# Tuning a minibinder against a TetR/AcrR family regulator

The surface to be covered is a mostly helical patch near the N-terminus of a TetR/AcrR family transcriptional regulator from Arachnia propionica. It mixes small and aromatic side chains with polar and charged ones.

Target sequence: MSRMSAEQRRHQVLTAATHEFARSGYHGASTQAIAARVGVSQPYLFQLFGSKLQLFIATWQLCCDRIEAVLLEAAENATAAEPGQALATAYDALLSKEKELLTLQLQAWAASCTDEEIREVVAQRFERIWRLVGSLSGASTEVVGDMMGGWVLYNVAAALQLDEIGQCTVTRAWQRSSGSR

Starting minibinder, 73 residues: MTKEELKKLSFKELADLYIEKEKDFVAKYRAENGLEPEYNEEDLYEMFFNPEIVEKLGEEKIRELIIKSFFIN

Predicted structure:
Amino acid sequence: MSRMSAEQRRHQVLTAATHEFARSGYHGASTQAIAARVGVSQPYLFQLFGSKLQLFIATWQLCCDRIEAVLLEAAENATAAEPGQALATAYDALLSKEKELLTLQLQAWAASCTDEEIREVVAQRFERIWRLVGSLSGASTEVVGDMMGGWVLYNVAAALQLDEIGQCTVTRAWQRSSGSR
Amino acid sequence: MTKEELKKLSFKELADLYIEKEKDFVAKYRAENGLEPEYNEEDLYEMFFNPEIVEKLGEEKIRELIIKSFFIN
């Protein structure tokens, strides 16, 4: 029986932190609760991450890594004719299944309003995803902007439980922006 | 208890005190979140003071971190 590696334990903590930060926001979540969820001590969390701020940033990075991995996989599996549609479909499927990633994004944006270090990291990863979508879709800057805007509105609609609006905005944004090209 | 008093405890005494401080919170949190049903004090001790973690960090470092936790909220 193999022992859990430090890397596996770190990932367990980040998964639990995703849950707590998504539900409670940066300010409302507690490291005590995160530790209780994982089954480790609060002192161990501080040893692994140093602070609640660094834990949140690491949690955000993991969320972004997950989104990027899904987009990369979608692009690899897509037919050459419609890579942008494949990305839109994959993003919609991911967020429908993993709603905590949706709410974590909103919480990260809210925390960015009051914390400069969080804002810098969140902005960097948002830009990286923006550029990745452009590269993988081959779409113009304008079309990528429309796709990203639609995804932002989808996140808001999901958080407000406006399912009809959310579903419509993702599909419509791609249809309007991609055209026949 | 003061930091000086906590520093005088054996590792087991300090660990037991930490578990006593935390056990009601952990039970309430996990029940409220639909996590695993019940466990005993041995499970709580293993949860907080896993032998792998103790070996990796060393008892002295763990003592420092536990003592710190009594003074943060």
């Amino acid at each position: 029986m193999s022992r859990m590696s430090a890397e596996q334990r770190r990932h367990q903590v980040l998964t639990a932190a995703t849950h707590e930060f998504a539900r409670s926001g940066y300010h409302g979540a507690s490291t005590q609760a995160i530790a209780a969820r994982v089954g480790v001590s609060q002192p161990y969390l501080f040893q692994l991450f140093g602070s609640k701020l660094q834990l949140f940033i690491a949690t955000w990075q993991l969320c972004c890594d997950r989104i990027e991995a899904v987009l990369l996989e979608a692009a690899e599996n897509a037919t050459a004719a419609e890579p942008g549609q494949a990305l839109a479909t994959a993003y919609d499927a991911l967020l429908s299944k993993e709603k905590e990633l949706l709410t974590l994004q909103l919480q990260a944006w809210a925390a960015s309003c009051t914390d400069e270090e969080i804002r810098e990291v969140v902005a960097q990863r948002f830009e990286r995803i923006w550029r990745l979508v452009g590269s993988l879709s081959g779409a113009s800057t304008e079309v990528v902007g429309d796709m990203m805007g639609g995804w932002v509105l989808y996140n808001v609609a999901a958080a407000l439980q406006l399912d009809e609006i959310g579903q419509c905005t993702v599909t419509r944004a791609w249809q309007r922006s991609s055209g026949s090209r | 208890m003061t930091k000086e008093e906590l520093k005088k405890l054996s590792f087991k005494e300090l660990a037991d005190l930490y578990i006593e401080k935390e056990k009601d919170f952990v039970a309430k949190y996990r029940a409220e979140n639909g996590l695993e049903p019940e466990y005993n004090e041995e499970d709580l001790y293993e949860m907080f003071f896993n032998p792998e973690i103790v070996e990796k960090l060393g008892e002295e470092k763990i003592r420092e971190l536990i003592i710190k936790s009594f003074f943060i909220n």

All structures and binding effects here come from evaluating computer-modelled interfaces, and none is measured. Mutations are in the binder, and each candidate is built from and compared with the reference, the best design so far. The first reference is the starting design, which the model cannot place reliably on the target.

## 1. Y18K + E22I + E52A + L57F

With Y18K + E22I + E52A + L57F, predicted binding is weaker. These changes to binder helices 2 and 4 leave the placement uncertain, so no contacts explain the decline.

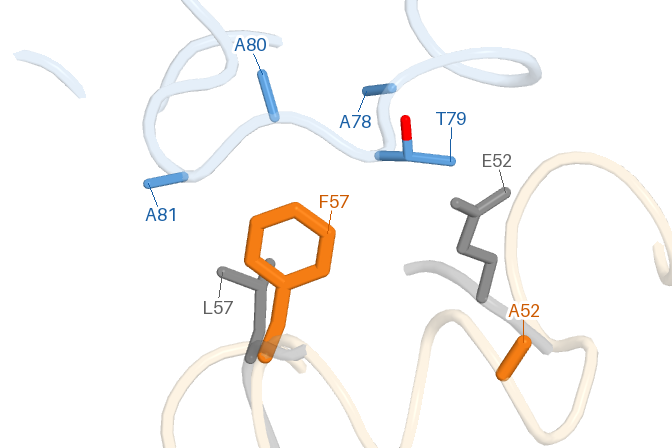
L57F and E52A near target residues A78 to A81, with the old binder overlaid on the new pose, old side chains in gray, new ones in orange and target residues in blue. Here and below, any dashes link polar atoms that lie close in one sampled model; the text counts only contacts that most of the models share.

## 2. L57R + L65H

L57R + L65H is predicted to be deleterious. Leucines in helices 4 and 5 become more polar, but without a dependable pose the cause stays unknown.

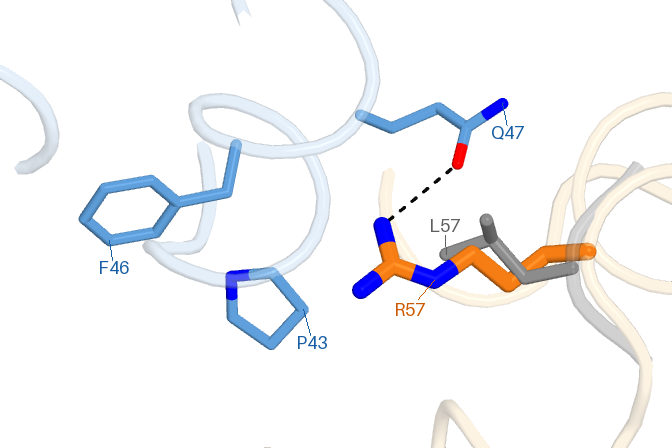
L57R near target P43, F46 and Q47, with the old binder overlaid on the new pose.

## 3. N33D

N33D makes the design less likely to bind, by the model. It adds a negative charge to helix 2 with little change in size, and the binder still finds no settled position.

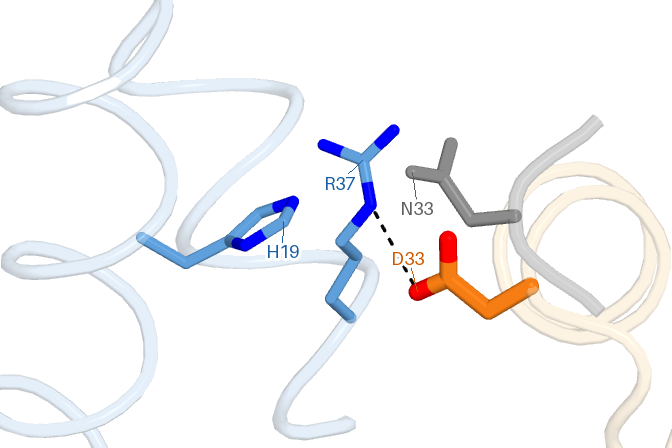
N33D with target H19 and R37.

## 4. E22D

With E22D, predicted binding is much stronger, and this candidate becomes the reference. The binder now has a well-defined pose. The mutation keeps the charge and shortens a helix 2 side chain by one methylene. D22 only grazes the target's Q32, too little to explain the gain. The shorter side chain may simply let the helix sit against the target more easily.

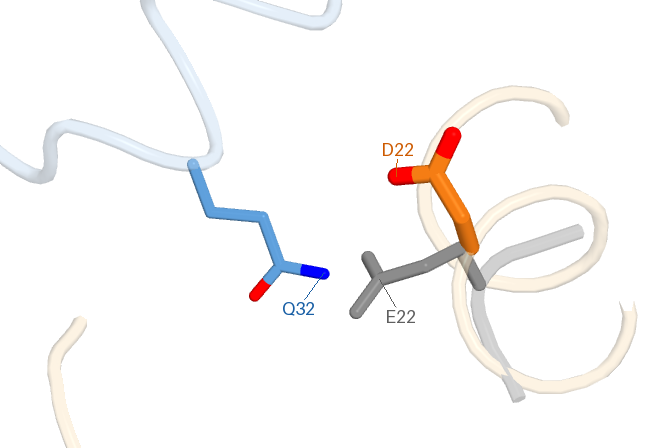
E22D beside target Q32.

## 5. D22R + D43A

D22R + D43A is predicted to be deleterious. R22 rests against target Q32 and hydrogen-bonds to target Q32 and Q42, while binder I53 picks up target Y44. In helix 3, however, A43 gives up the aspartate's contact with target M1, including a hydrogen bond to its backbone. That loss may outweigh the additions, or arginine may fit poorly despite its bonds.

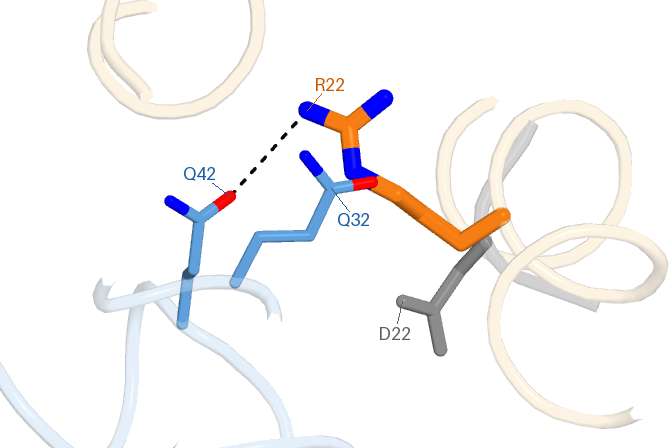
D22R with target Q32 and Q42.

## 6. F25V + M47R + F48R + L57M

Predicted binding is far weaker for F25V + M47R + F48R + L57M, and the pose becomes unreliable. In the reference, F25 covers target Q32, A33 and A36, M47 lies against target V40 and Y44, F48 meets target S41 and P43, and L57 touches target Q47. Shrinking F25 and putting charges on largely nonpolar surface are both plausible causes.

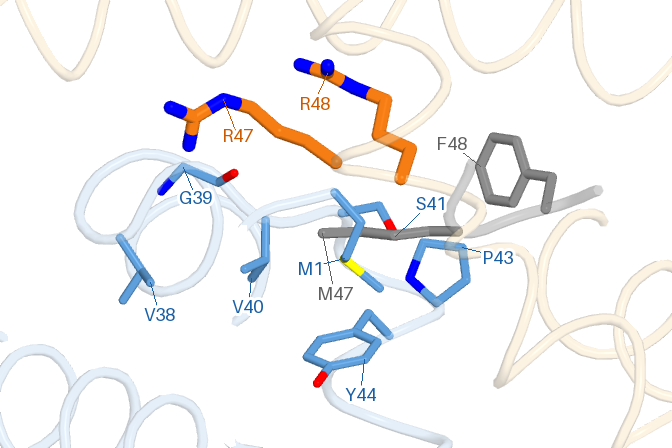
M47R and F48R overlaid on the earlier pose, near target V40, S41, P43 and Y44.

## 7. L35N + L44I + E46Q + M47Y

The candidate carrying L35N + L44I + E46Q + M47Y is less likely to bind, by the model. I44 preserves the leucine's contacts with target V40 and S41. Y47 keeps target Y44 and hydrogen-bonds to target R9, but leaves V40, and Q46 loses a faint contact with target M1. Loop residue N35 no longer leans on target R37, and binder R30 loses its hydrogen bond to the R37 backbone. A looser hold around R37 may contribute to the decline.

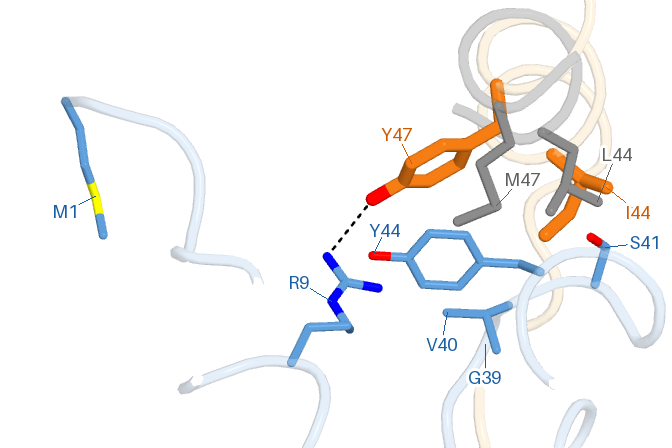
M47Y and L44I with target R9, V40, S41 and Y44.

## 8. L65E

L65E weakens predicted binding. In helix 5, L65 sits against target P43 and Q47, whereas E65 touches P43 and F46. Binder I53 gains target Y44 and Q47, but binder K68 leaves target F46, and binder S69 leaves target Q42 and P43. A carboxylate is probably a poor partner for proline and phenylalanine rings, and it seems to unseat this part of the helix.

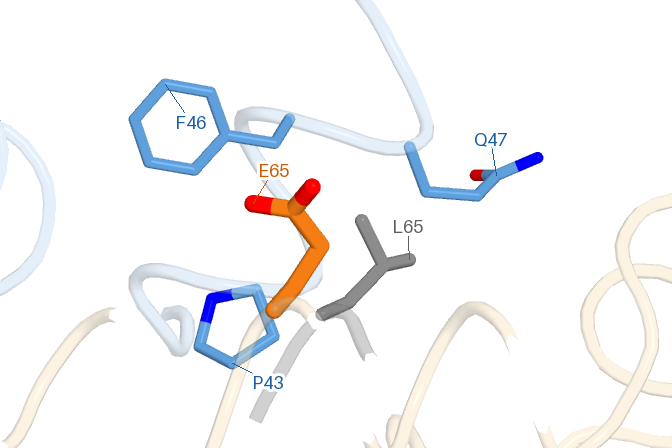
L65E with target P43, F46 and Q47.

## 9. N33Y

N33Y is predicted to be strongly deleterious. The reference's N33 hydrogen-bonds to target R23, and with tyrosine the model can no longer place the binder with confidence. The ring may be too bulky, or unable to reproduce the small amide's bond.

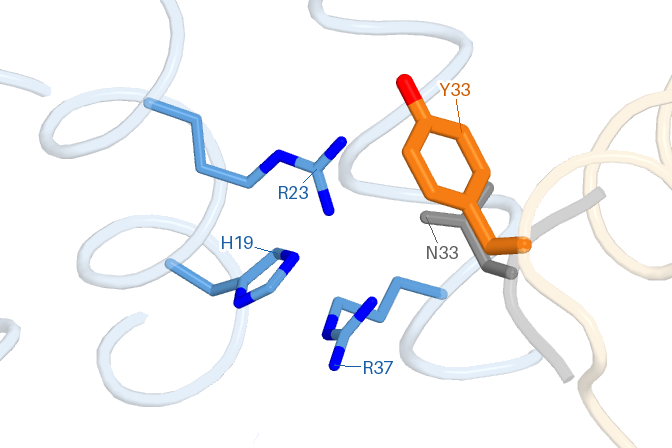
N33Y with target H19, R23 and R37.

## 10. Y29M + L35F

With Y29M + L35F, the design is much less likely to bind, by the model, and its position becomes uncertain. Y29 in helix 2 lies across target E20, A33, A36 and R37, and hydrogen-bonds to E20 and R37. Methionine offers neither its ring nor its hydroxyl. A larger residue replacing L35 against target R37 could also hurt.

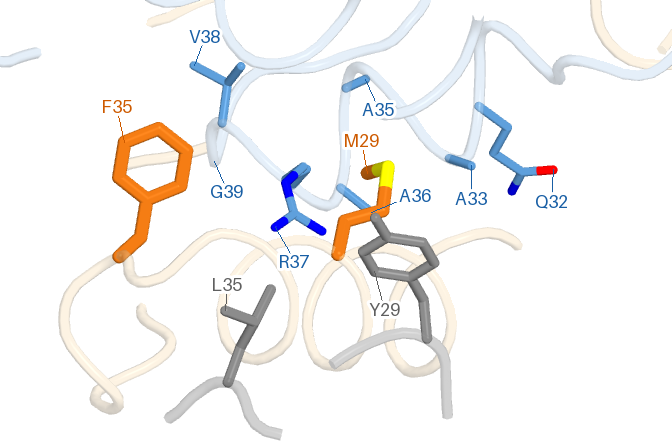
Y29M and L35F overlaid on the earlier pose, near target A33, A36 and R37.

## 11. Y29G + K68F

Y29G + K68F sharply weakens predicted binding, again leaving no trustworthy pose. Glycine removes the Y29 side chain and tends to destabilize helices, while F68 replaces a lysine that rests on target F46. Both candidates lacking Y29 lose the pose, which suggests it is an anchor, though neither isolates it.

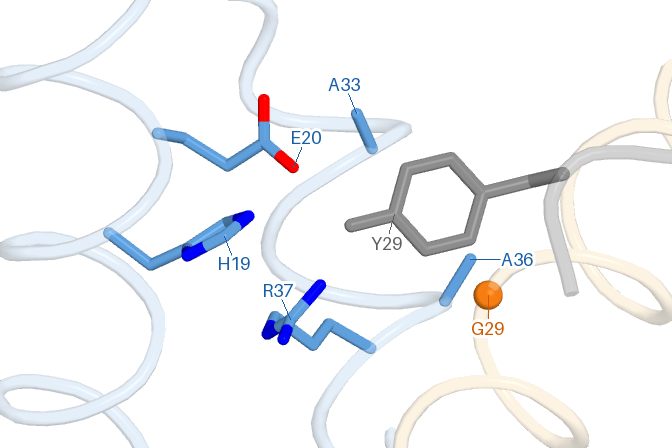
Y29G overlaid on the earlier pose, near target E20, A33, A36 and R37.

## 12. M47Q + I62F

M47Q + I62F is predicted to be beneficial, and both mutations enter the reference. Binder Q47 keeps the methionine's contacts with target V40 and Y44, and adds hydrogen bonds to the backbone and side chain of target S41. Glutamine has a similar reach to methionine with a polar tip, which plausibly suits this spot. F62 in helix 5 brushes target P43, where isoleucine made no consistent contact. Binder I53 gains target Y44 and Q47, while binder L65 loses target P43 and binder K68 loses target F46. The share owed to each mutation is unresolved.

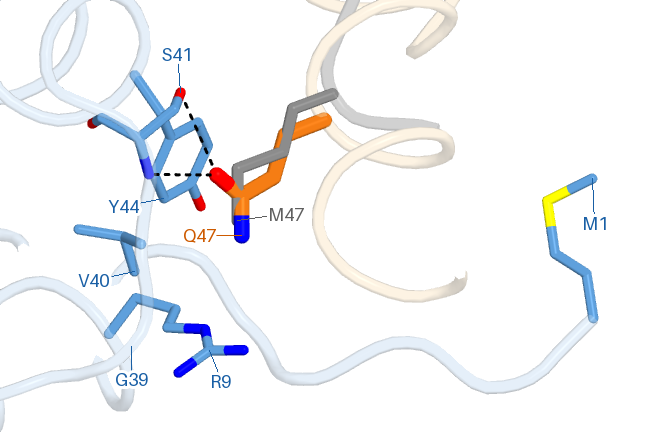
M47Q with target V40, S41 and Y44.

## 13. E46D + F48L + I53F + F62L

Predicted binding is stronger with E46D + F48L + I53F + F62L, and this candidate becomes the reference. D46 stays against target M1. L48 sits firmly on target P43, where phenylalanine only skimmed S41 and P43. F53 keeps target Q47 but leaves Y44, and L62 trades a light touch on P43 for contact with target Q47. Binder N73 gains a main-chain hydrogen bond with target T31, while binder Q47 loses its bond to the target S41 side chain. The smaller leucines may nest better, but no single mutation can be credited.

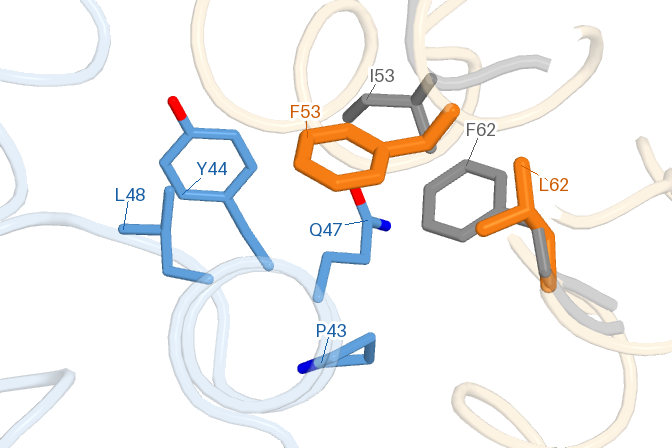
I53F and F62L with target P43, Y44, Q47 and L48.

## 14. V26M + R30Y + Q47I + S69G

V26M + R30Y + Q47I + S69G is predicted to be highly deleterious, and the model loses confidence in the pose. In the reference, binder R30 hydrogen-bonds to the backbone of target A36 and R37, and binder Q47 to that of target S41. Tyrosine is unlikely to replace the former, and isoleucine has no polar tip for the latter. Methionine may also crowd V26's place against target A36, while glycine removes the side chain that meets target Q42 and P43.

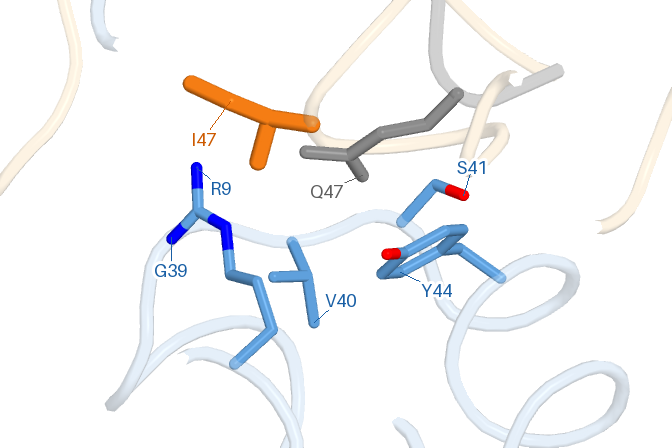
Q47I overlaid on the earlier pose, near target V40, S41 and Y44.

## 15. F53I + K68N

F53I + K68N makes binding less likely, by the model. I53 in helix 4 keeps target Q47 and regains Y44. N68, however, loses the lysine's light contacts with target F46 and G50, and binder L65 also leaves F46. Uncovering that aromatic ring may cost more than reaching Y44 returns.

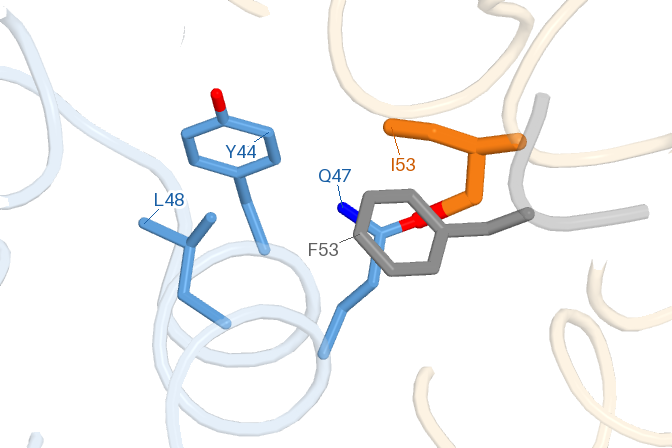
F53I with target Y44, Q47 and L48.

## What this target wants from a binder

The best design is candidate 13, with far stronger predicted binding than the start. It carries E22D + E46D + M47Q + F48L + I53F + I62L.

Its sequence: MTKEELKKLSFKELADLYIEKDKDFVAKYRAENGLEPEYNEEDLYDQLFNPEFVEKLGEEKLRELIIKSFFIN

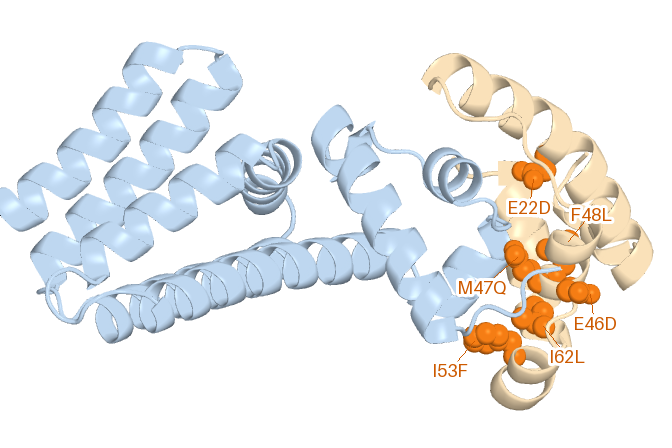
The final complex, with the target in pale blue, the binder in pale orange and side chains that differ from the start as orange spheres.

Along binder helix 2, the predictions favor F25 and V26 over the target's A33/A36 patch, Y29 bonding to target E20 and R37, and R30 reaching the neighboring target backbone. Small polar residues, D22 and N33, do best alongside them, with L35 against target R37.

In helix 3, they favor D43, which forms a salt bridge with target R9 in the final model, and a glutamine at 47 that both covers target V40 and Y44 and bonds to the S41 backbone. Around target S41, P43, F46 and Q47, they favor mostly hydrophobic cover from binder Y18, L44, L48, F53, L62, L65 and I66.

The clearest things to avoid, each tested alone, are glutamate at binder position 22 or 65 and tyrosine at 33. Replacing Y29 or removing side chains that bond to the target's backbone also looks costly, though that evidence comes from combined mutations.